Side-chain substitutions in a minibinder against Echotoxin-2

The target is Echotoxin-2: MIAGITAAVAAGSSLAGTTVSALTSSGGYSVACGIETANWTKYTLEKPTAFNDGGLIKTPPIDILPGVKEAMVAHKTGGTATGTYGSVSWVVKDRRAVVMWAVPFNHDYYTNWLAVGLTKPGYTEHDPHWYNTMYYKNSTETFSFKRKQFYNDVSALSFSDGEFEIEGNMGSTHITNMHIIVRPCNKQDYAPSLLKALNKD

The starting design is a 75-residue minibinder: QRAELLTAAEKREARRRFGEALLDNGIFPASIQEEAEKQMAKMDRVLDDPDQATPENALAVFKEIPEELRNPLFQ

This is the structural model for those sequences.
Amino acid sequence: MIAGITAAVAAGSSLAGTTVSALTSSGGYSVACGIETANWTKYTLEKPTAFNDGGLIKTPPIDILPGVKEAMVAHKTGGTATGTYGSVSWVVKDRRAVVMWAVPFNHDYYTNWLAVGLTKPGYTEHDPHWYNTMYYKNSTETFSFKRKQFYNDVSALSFSDGEFEIEGNMGSTHITNMHIIVRPCNKQDYAPSLLKALNKD
Amino acid sequence: QRAELLTAAEKREARRRFGEALLDNGIFPASIQEEAEKQMAKMDRVLDDPDQATPENALAVFKEIPEELRNPLFQ
Repeated sequence: MIAGITAAVAAGSSLAGTTVSALTSSGGYSVACGIETANWTKYTLEKPTAFNDGGLIKTPPIDILPGVKEAMVAHKTGGTATGTYGSVSWVVKDRRAVVMWAVPFNHDYYTNWLAVGLTKPGYTEHDPHWYNTMYYKNSTETFSFKRKQFYNDVSALSFSDGEFEIEGNMGSTHITNMHIIVRPCNKQDYAPSLLKALNKD
Repeated sequence: QRAELLTAAEKREARRRFGEALLDNGIFPASIQEEAEKQMAKMDRVLDDPDQATPENALAVFKEIPEELRNPLFQ
């Protein structure tokens, strides 16, 4: 990851005066997942859509402007022995960039999982079943993804379709944060503010 | 450690693999969640017993997972 680009990404409105870590822990829930998504592309990540398969979303996803990062927060259902599970996606250009999170309540038997993927160009609707697909099934002709357990090895997971790459990592704990990057494979598709950072190298 | 008994690290790995073999909590009907918890309780009885925490006994609990509770991606 190019350090100059990361430093050039601006915190958006959901992160004004705060951090994703502070947002994630602020609700007092024993299981919570903050998801910080950085948009390195020249395209707005728009039409945010989330389906929450377990738990509740406290801070919903919003549009992410070029060169900006934003946060969402999900947590367990209060008073229950359940975790937080679901999927979120945005339209980028002509496809969806998709993130799956799984933060289980029971870490004796279960672990945190993250998946990232991209739909085929022209397929721009969120599928409410994407958690189940990305956790339990395989890529299809119209939706390609990778998943990884975040337990001992917490190195980032990435998937590229040749035009865009989506990369993510997360912690292994019950109160944890994901850091997602949506970036273009071609320099010409970088957000203008980030192109300046690249050219300084 | 004795050759027949699982170490603490091996017990943690056995639990993790057992969880991978079960369907995930939190997406399924409550009855499936209760049944999965019963399977975990069986594994706990083996792994928490100082005389019974052997690979053979842990494997026996794995083999007894009802088909409807098995993760389709786990062999």

The site is rich in aromatic side chains. The target presents Tyr109, Tyr110 and Tyr151 on loops, Tyr131, Tyr135 and Tyr136 on a helical stretch, and Asp53, Tyr85, Trp113, Arg147 and Gln149 on strands. The starting binder meets it with its first two helices, the loop connecting them and a loop near its C-terminus. All structures and binding outcomes here are predictions, with no experimental measurements behind them.

Round 1 puts proline in place of Arg15 and methionine in place of Phe18, both in the binder's first helix. Computationally, this variant binds far less favorably than the starting design. Arg15 originally lies against target Asp108 and Tyr109, and Phe18 against the same tyrosine, but the variant cannot be placed reliably. Proline may disrupt the helix, although the lost aromatic ring could also matter.

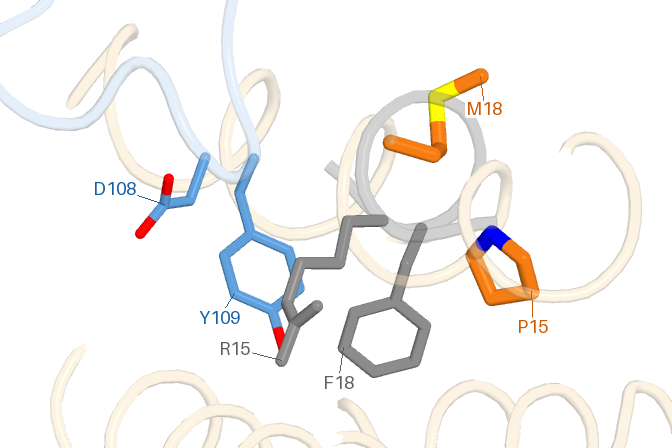
Proline in place of Arg15 and methionine in place of Phe18, overlaid on the earlier pose near target Asp108 and Tyr109, with old side chains gray, new ones orange and target residues blue. Each close-up shows one of several predicted models, with close polar atoms joined by dashes; the text counts only contacts that most of the models share.

With phenylalanine in place of Glu20 in the first helix and tryptophan in place of Met40 in the second, the round 2 binder is predicted to bind more loosely. Glu20 normally hydrogen-bonds to target Gln149, while Met40 rests against target Tyr109 and shares a backbone hydrogen bond with it. No dependable binding mode emerges, and either the lost polar group or the added bulk could be responsible.

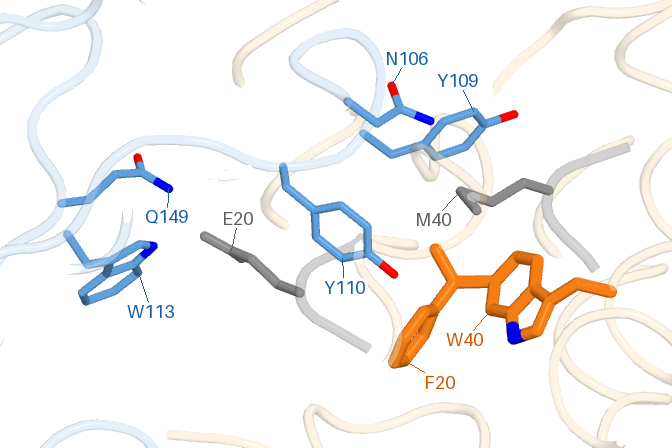
Phenylalanine in place of Glu20 and tryptophan in place of Met40, overlaid on the earlier pose near target Tyr109, Tyr110 and Gln149.

Round 3 tries valine in place of Asn71 in the binder's C-terminal loop. Judged against the best design so far, still the starting one, its modelled hold is looser. Asn71 sits against target Tyr136, and with valine the binder's position becomes uncertain. A side chain that branches close to the backbone may suit this loop poorly.

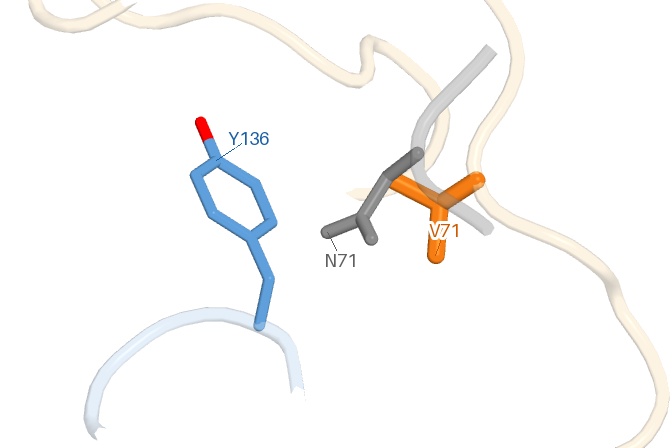
Valine in place of Asn71, beside target Tyr136.

In round 4, the binder carrying histidine in place of Gln33 and tryptophan in place of Asn71 is computed to bind comparably to the starting design. In the second helix, Gln33 only grazes target Ala81, and histidine finds no lasting partner. Trp71 keeps the contact with target Tyr136 and extends it to Tyr135, but binder Leu73 leaves target Tyr136, and binder Asp44 loses its backbone hydrogen bond to target Tyr109. Gains and losses may cancel, and neither substitution is kept.

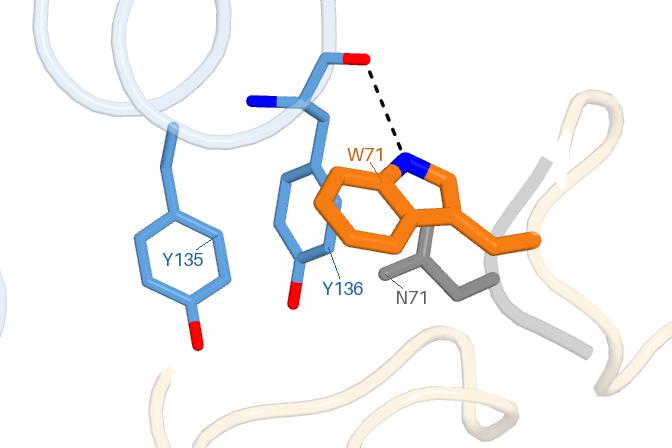
Tryptophan in place of Asn71, beside target Tyr135 and Tyr136.

Once round 5 puts phenylalanine in place of Met40 and proline in place of Asn71, the binder is expected to bind more loosely. The original residues meet target Tyr109 and Tyr136 respectively, so separate parts of the interface change together. The modelled complex is too uncertain to show which suffers.

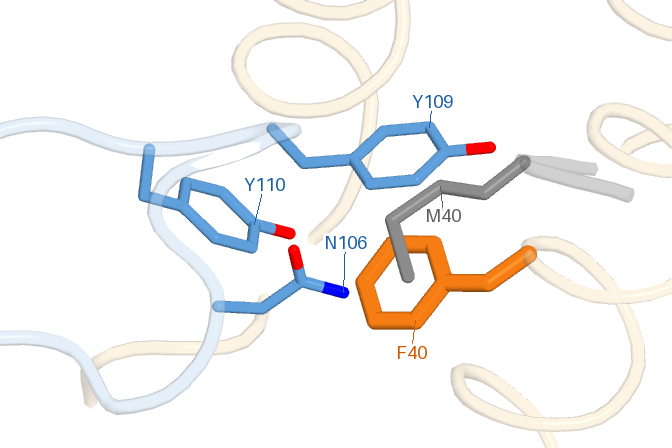
Phenylalanine in place of Met40, with target Asn106, Tyr109 and Tyr110.

Round 6 gives the binder glutamate in place of Arg15 and isoleucine in place of Asp24. Relative to the starting design, its predicted grip is weaker. Asp24, in the connecting loop, has only a glancing contact with target Tyr136, whereas Arg15 lies along target Asp108 and Tyr109. Glutamate might be repelled by the target's aspartate, but without a trustworthy structure or a separate test this remains a guess.

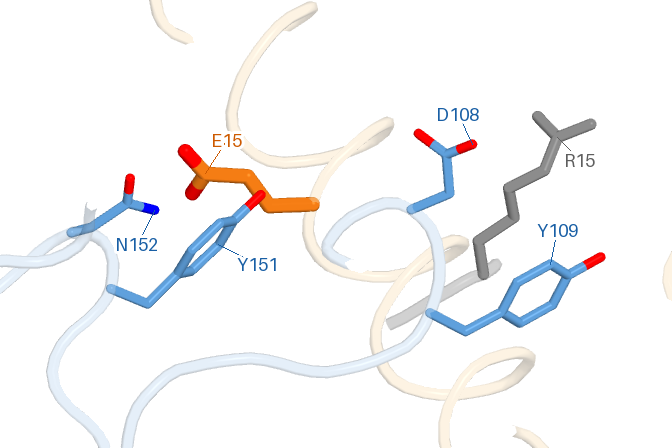
Glutamate in place of Arg15, overlaid on the earlier pose near target Asp108, Tyr109 and Tyr151.

With tyrosine in place of Leu23 in the connecting loop, the round 7 binder compares unfavorably with the starting design in computed binding. Leucine nestles against target Tyr136, and the variant finds no well-defined position. The larger, more rigid ring may not fit where leucine does.

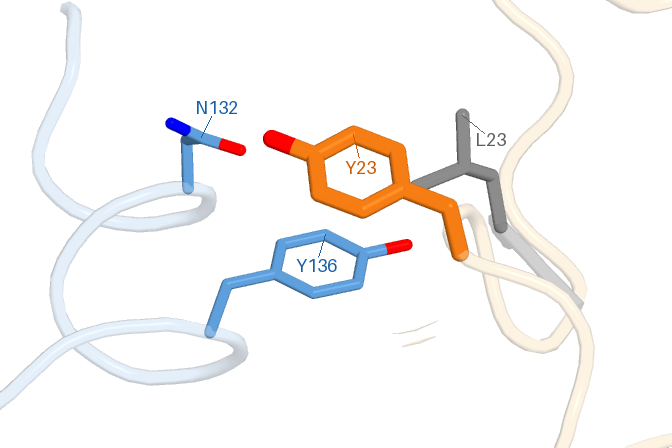
Tyrosine in place of Leu23, with target Asn132 and Tyr136.

Once round 8 puts arginine in place of Asp24 and proline in place of Asn25, the binder is predicted to bind more tightly. Where aspartate only skims the surface, Arg24 lies against target Trp113, Tyr135 and Tyr136, hydrogen-bonds to the backbone of target Thr111 and makes a backbone hydrogen bond with target Tyr136. Pro25 keeps asparagine's contact with target Tyr110 but gives up its backbone hydrogen bond to target Tyr85.

Elsewhere, binder Ile27 and Pro72 gain contact with target Tyr136, while binder Arg16 loses its hydrogen bond to target Gln149 and binder Asp44 its backbone bond to target Tyr109. Proline restricts backbone rotation and may hold the connecting loop in a useful shape. Both substitutions are carried forward.

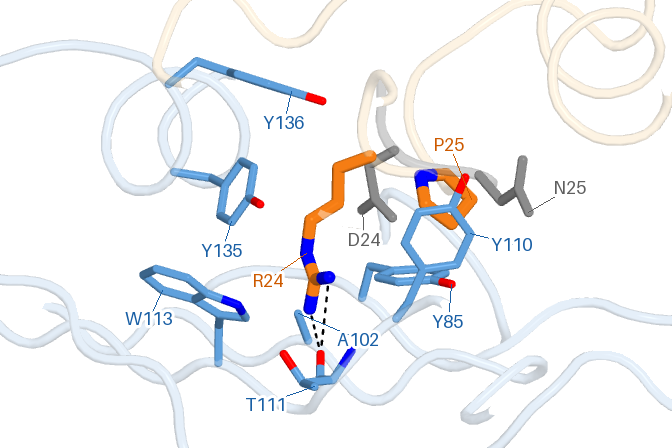
Arginine in place of Asp24 and proline in place of Asn25, with target Tyr110, Thr111, Trp113, Tyr135 and Tyr136.

Round 9 gives the binder lysine in place of Arg24 and phenylalanine in place of Met43. Judged against the round 8 design, its modelled hold is looser. Lysine stays with target Tyr135 and Tyr136 but loses target Thr111 and Trp113, perhaps because it lacks arginine's flat, hydrogen-bonding tip. Phe43, in the second helix, touches target Tyr109 as methionine does, though it may still share the cost.

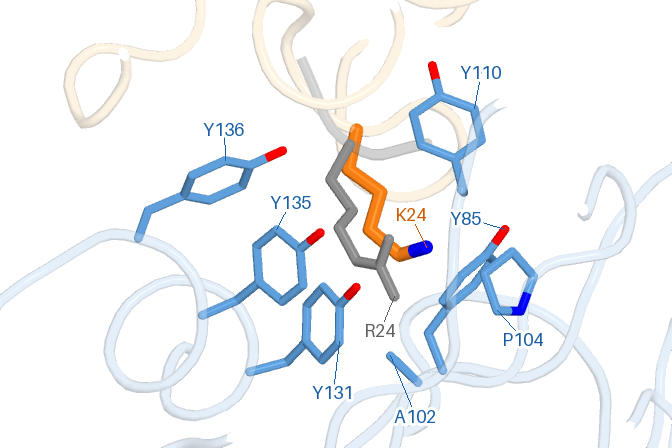
Lysine in place of Arg24, with target Tyr85, Tyr110, Tyr135 and Tyr136.

In round 10, the binder carrying tyrosine in place of Leu23 and phenylalanine in place of Met43 is computed to bind far less favorably than the best design so far. In that design Leu23 touches target Tyr136 and has a backbone hydrogen bond to target Tyr110, while Met43 meets target Tyr109. The variant has no reliable placement. The result agrees with round 7 on tyrosine, but leaves phenylalanine's share unresolved.

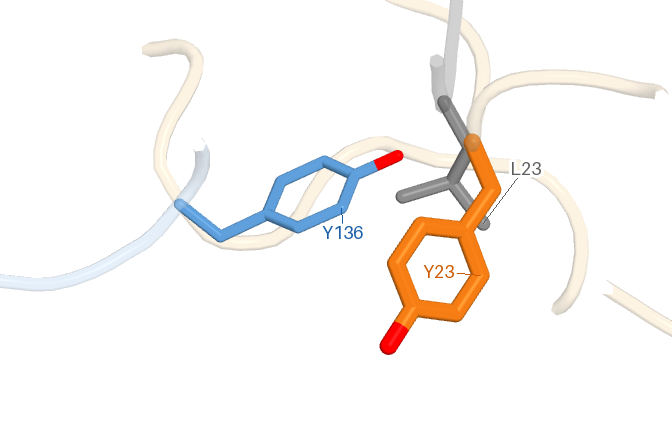
Tyrosine in place of Leu23, beside target Tyr136.

When round 11 restores asparagine in place of Pro25, the binder is predicted to bind far more loosely. Proline's ring rests on target Tyr110, and without it the binder settles into no convincing arrangement. This single substitution shows that Arg24 cannot sustain the round 8 gain alone, and it supports the idea that Pro25 shapes the loop.

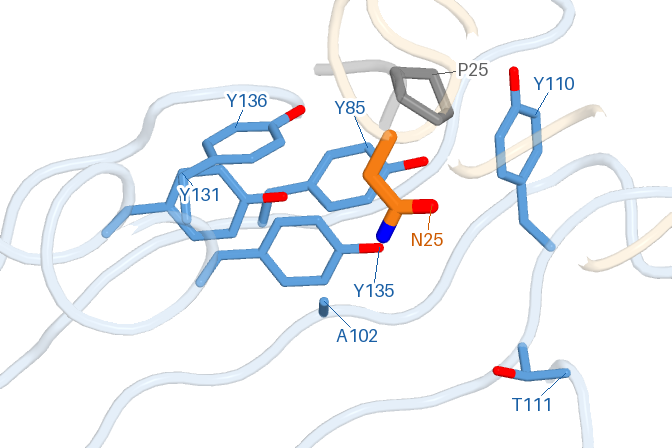
Asparagine in place of Pro25, with target Tyr85, Tyr110 and Thr111.

Round 12 tests phenylalanine in place of binder Met40 by itself. Against the best design so far, the predicted hold is weaker. Like methionine, the ring contacts target Tyr109 and Tyr110, and the backbone hydrogen bond survives. Binder Arg16 regains target Gln149 and binder Arg24 reaches target Tyr110, while binder Pro72 leaves target Tyr136. These contacts do not readily explain the decline.

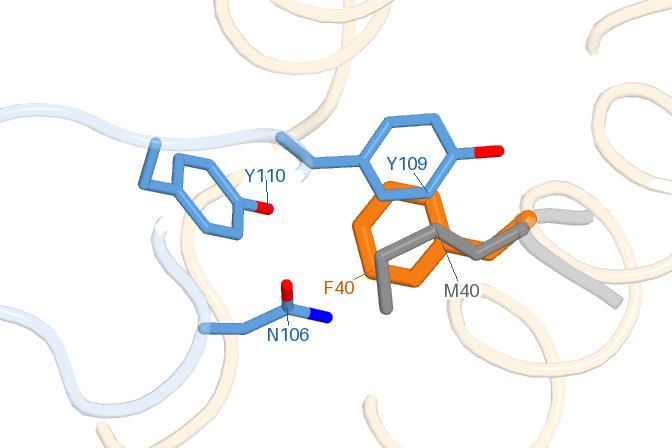
Phenylalanine in place of Met40, beside target Asn106, Tyr109 and Tyr110.

Round 13 puts methionine in place of Ile27 and valine in place of Met43. Computationally, this binder binds much less favorably than the best design so far. Ile27, in the connecting loop, sits among target Asp53, Tyr131 and Tyr136, and Met43 lies against target Tyr109. The new contacts cannot be assigned with confidence. Valine is shorter and less suited to a helix, and methionine is more flexible than isoleucine, so either could contribute.

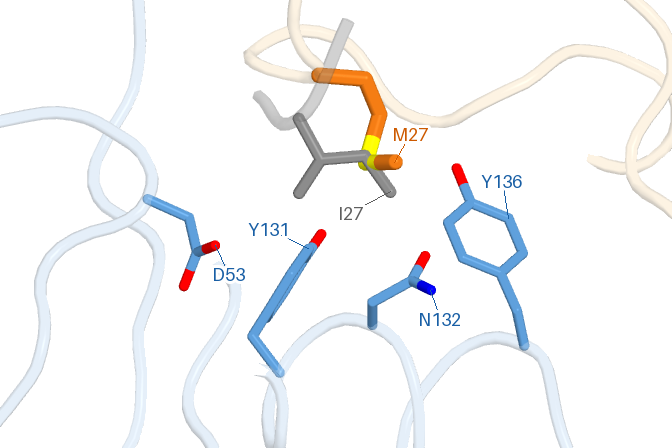
Methionine in place of Ile27, with target Asp53, Tyr131 and Tyr136.

With isoleucine in place of Arg24 and phenylalanine in place of Pro72, the round 14 binder is expected to bind more loosely. Ile24 meets target Tyr85, Tyr110 and Tyr135 and keeps the backbone bond to target Tyr136, but lacks arginine's links to target Thr111 and Trp113. In the C-terminal loop, Phe72 gives up proline's contact with target Tyr136 and finds no steady replacement. A new contact between binder Ile27 and target Tyr85 apparently does not compensate.

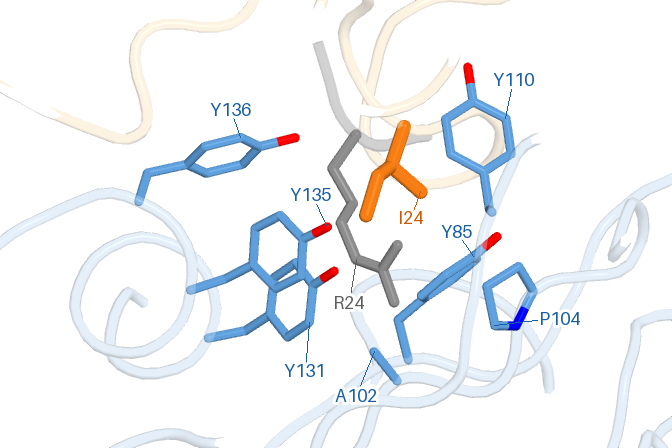
Isoleucine in place of Arg24, with target Tyr85, Tyr110, Tyr135 and Tyr136.

Round 15 gives the binder proline in place of Ile27 and arginine in place of Leu73. Judged against the best design so far, its modelled hold is firmer. Pro27 stays with target Asp53 and Tyr131 but leaves target Tyr136. Where Leu73 meets only that last tyrosine, Arg73 also reaches target Trp113, Tyr135 and Arg147, and hydrogen-bonds to the backbone of target Tyr135. Binder Arg24 gains target Tyr110, and binder Asp44 recovers its backbone bond to target Tyr109.

A stiffer connecting loop, broader coverage of the aromatic rings or both may outweigh the like charges of binder Arg73 and target Arg147. Neither substitution is tested alone, and both are carried forward.

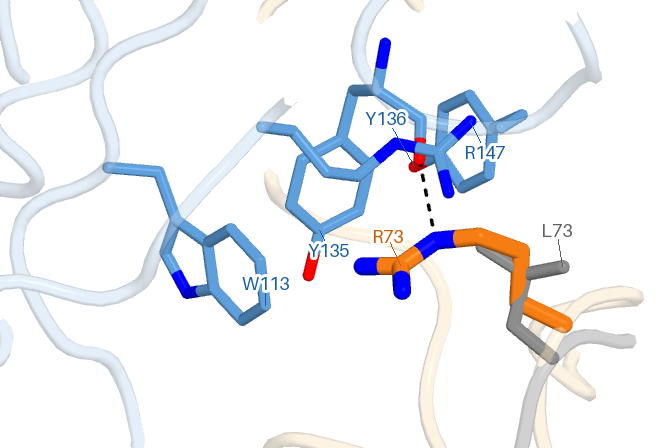
Arginine in place of Leu73, with target Trp113, Tyr135, Tyr136 and Arg147.

In round 16, the binder carrying aspartate in place of Arg24, a return to the starting residue, is computed to bind more favorably than the round 15 design. Arginine's hydrogen bonds to target Thr111 and Tyr135 give way to one with target Tyr85. Aspartate lies against target Tyr85 and Tyr110 and retains the backbone bond to target Tyr136. Binder Pro27 also gains target Tyr85, while binder Asp44 again loses its backbone bond.

With binder Arg73 now at target Trp113, a second arginine nearby may be less useful than a short acid that can accept a bond from a tyrosine hydroxyl. Asp24 is carried forward.

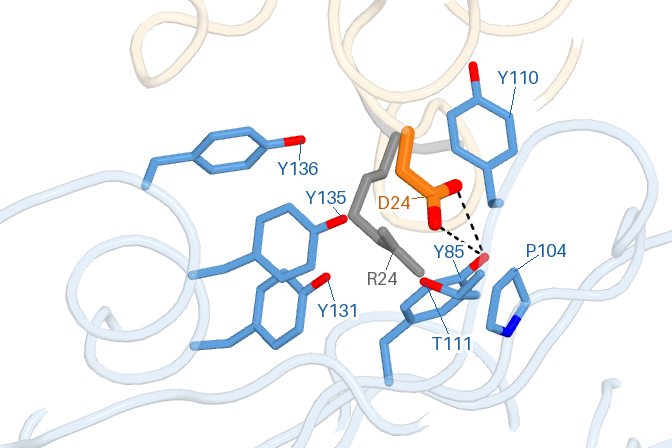
Aspartate in place of Arg24, with target Tyr85, Tyr110, Thr111, Tyr135 and Tyr136.

Once round 17 puts isoleucine in place of both Gly19 and Leu22, the binder is predicted to bind far more loosely. Gly19, in the first helix, just brushes target Tyr109 and Tyr110, and Leu22, in the connecting loop, lightly meets the latter. The variant yields no credible complex. Glycine may leave room for the helix to approach those rings, although the change at position 22 could also be at fault.

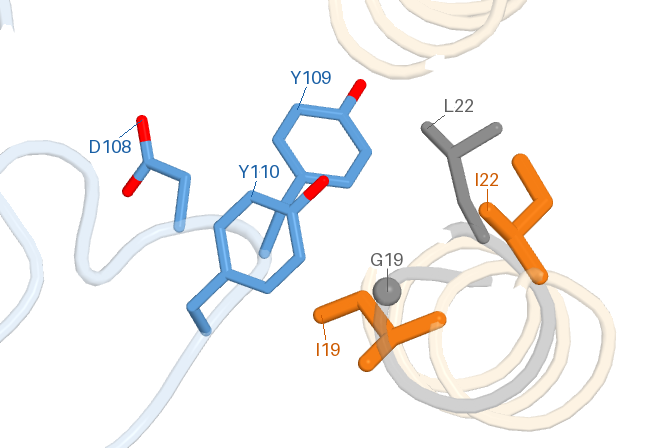
Isoleucine in place of Gly19 and Leu22, with target Asp108, Tyr109 and Tyr110.

Round 18 gives the binder lysine in place of Arg15 and leucine in place of Asp24. Against the best design so far, its predicted hold is far looser. Lysine keeps arginine's contacts with target Asp108 and Tyr109. Leucine retains aspartate's neighbors and adds target Pro104 and Tyr135, but cannot hydrogen-bond to target Tyr85. Covering that hydroxyl without offering a partner may be costly, though lysine's effect cannot be separated out.

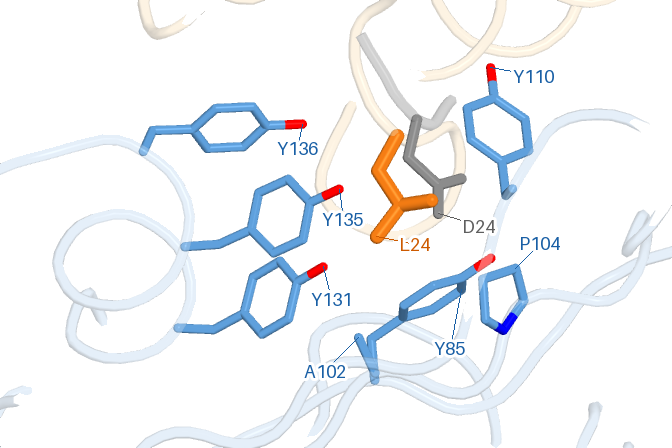
Leucine in place of Asp24, with target Tyr85, Pro104, Tyr110 and Tyr135.

The best design overall is that of round 16: QRAELLTAAEKREARRRFGEALLDPGPFPASIQEEAEKQMAKMDRVLDDPDQATPENALAVFKEIPEELRNPRFQ

It differs from the start by proline in place of Asn25, proline in place of Ile27 and arginine in place of Leu73. Its predicted binding is far better, and its interface is modelled with confidence.

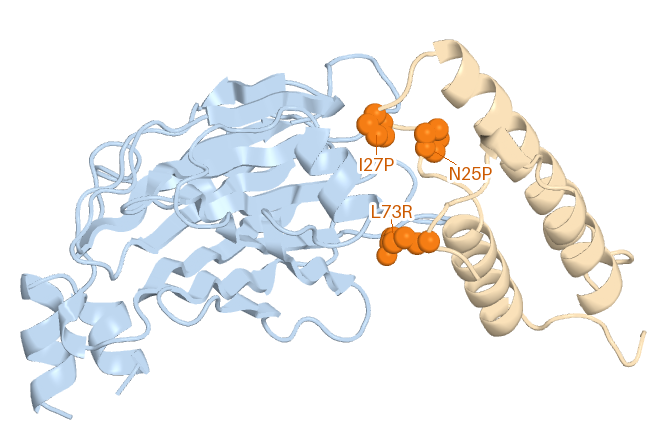
The whole final complex, with the target pale blue, the binder pale orange and the side chains that differ from the start as orange spheres.

The predictions favor a binder that surrounds target Tyr109 with helical side chains, here Arg15, Phe18, Met40, Met43 and Asp44, while binder Arg16 covers target Thr111 and Tyr151. Methionine is preferred to phenylalanine at binder position 40. The case for keeping Arg15, Phe18, Met43 and the small Gly19 rests on paired substitutions and is less direct.

In the binder's connecting loop, they favor leucine at 23, proline at 25 against target Tyr110, and a hydrogen-bonding side chain at 24, with aspartate preferred once Pro27 and Arg73 are present. That pair is supported jointly, with a compact proline by target Asp53 and Tyr131 and a long arginine across target Trp113 and Tyr136. Binder Phe28, Asn71 and Pro72 add further cover for target Tyr136.

The predictions argue against tyrosine at binder position 23, asparagine at 25 and valine at 71, and more tentatively against proline within the first helix, bulk at 19 and purely hydrophobic residues at 24. Although the site is lined with tyrosines, no variant that adds an aromatic ring improves predicted binding. What appears to suit it is a restrained loop with polar groups placed to meet the target's hydroxyls and backbone.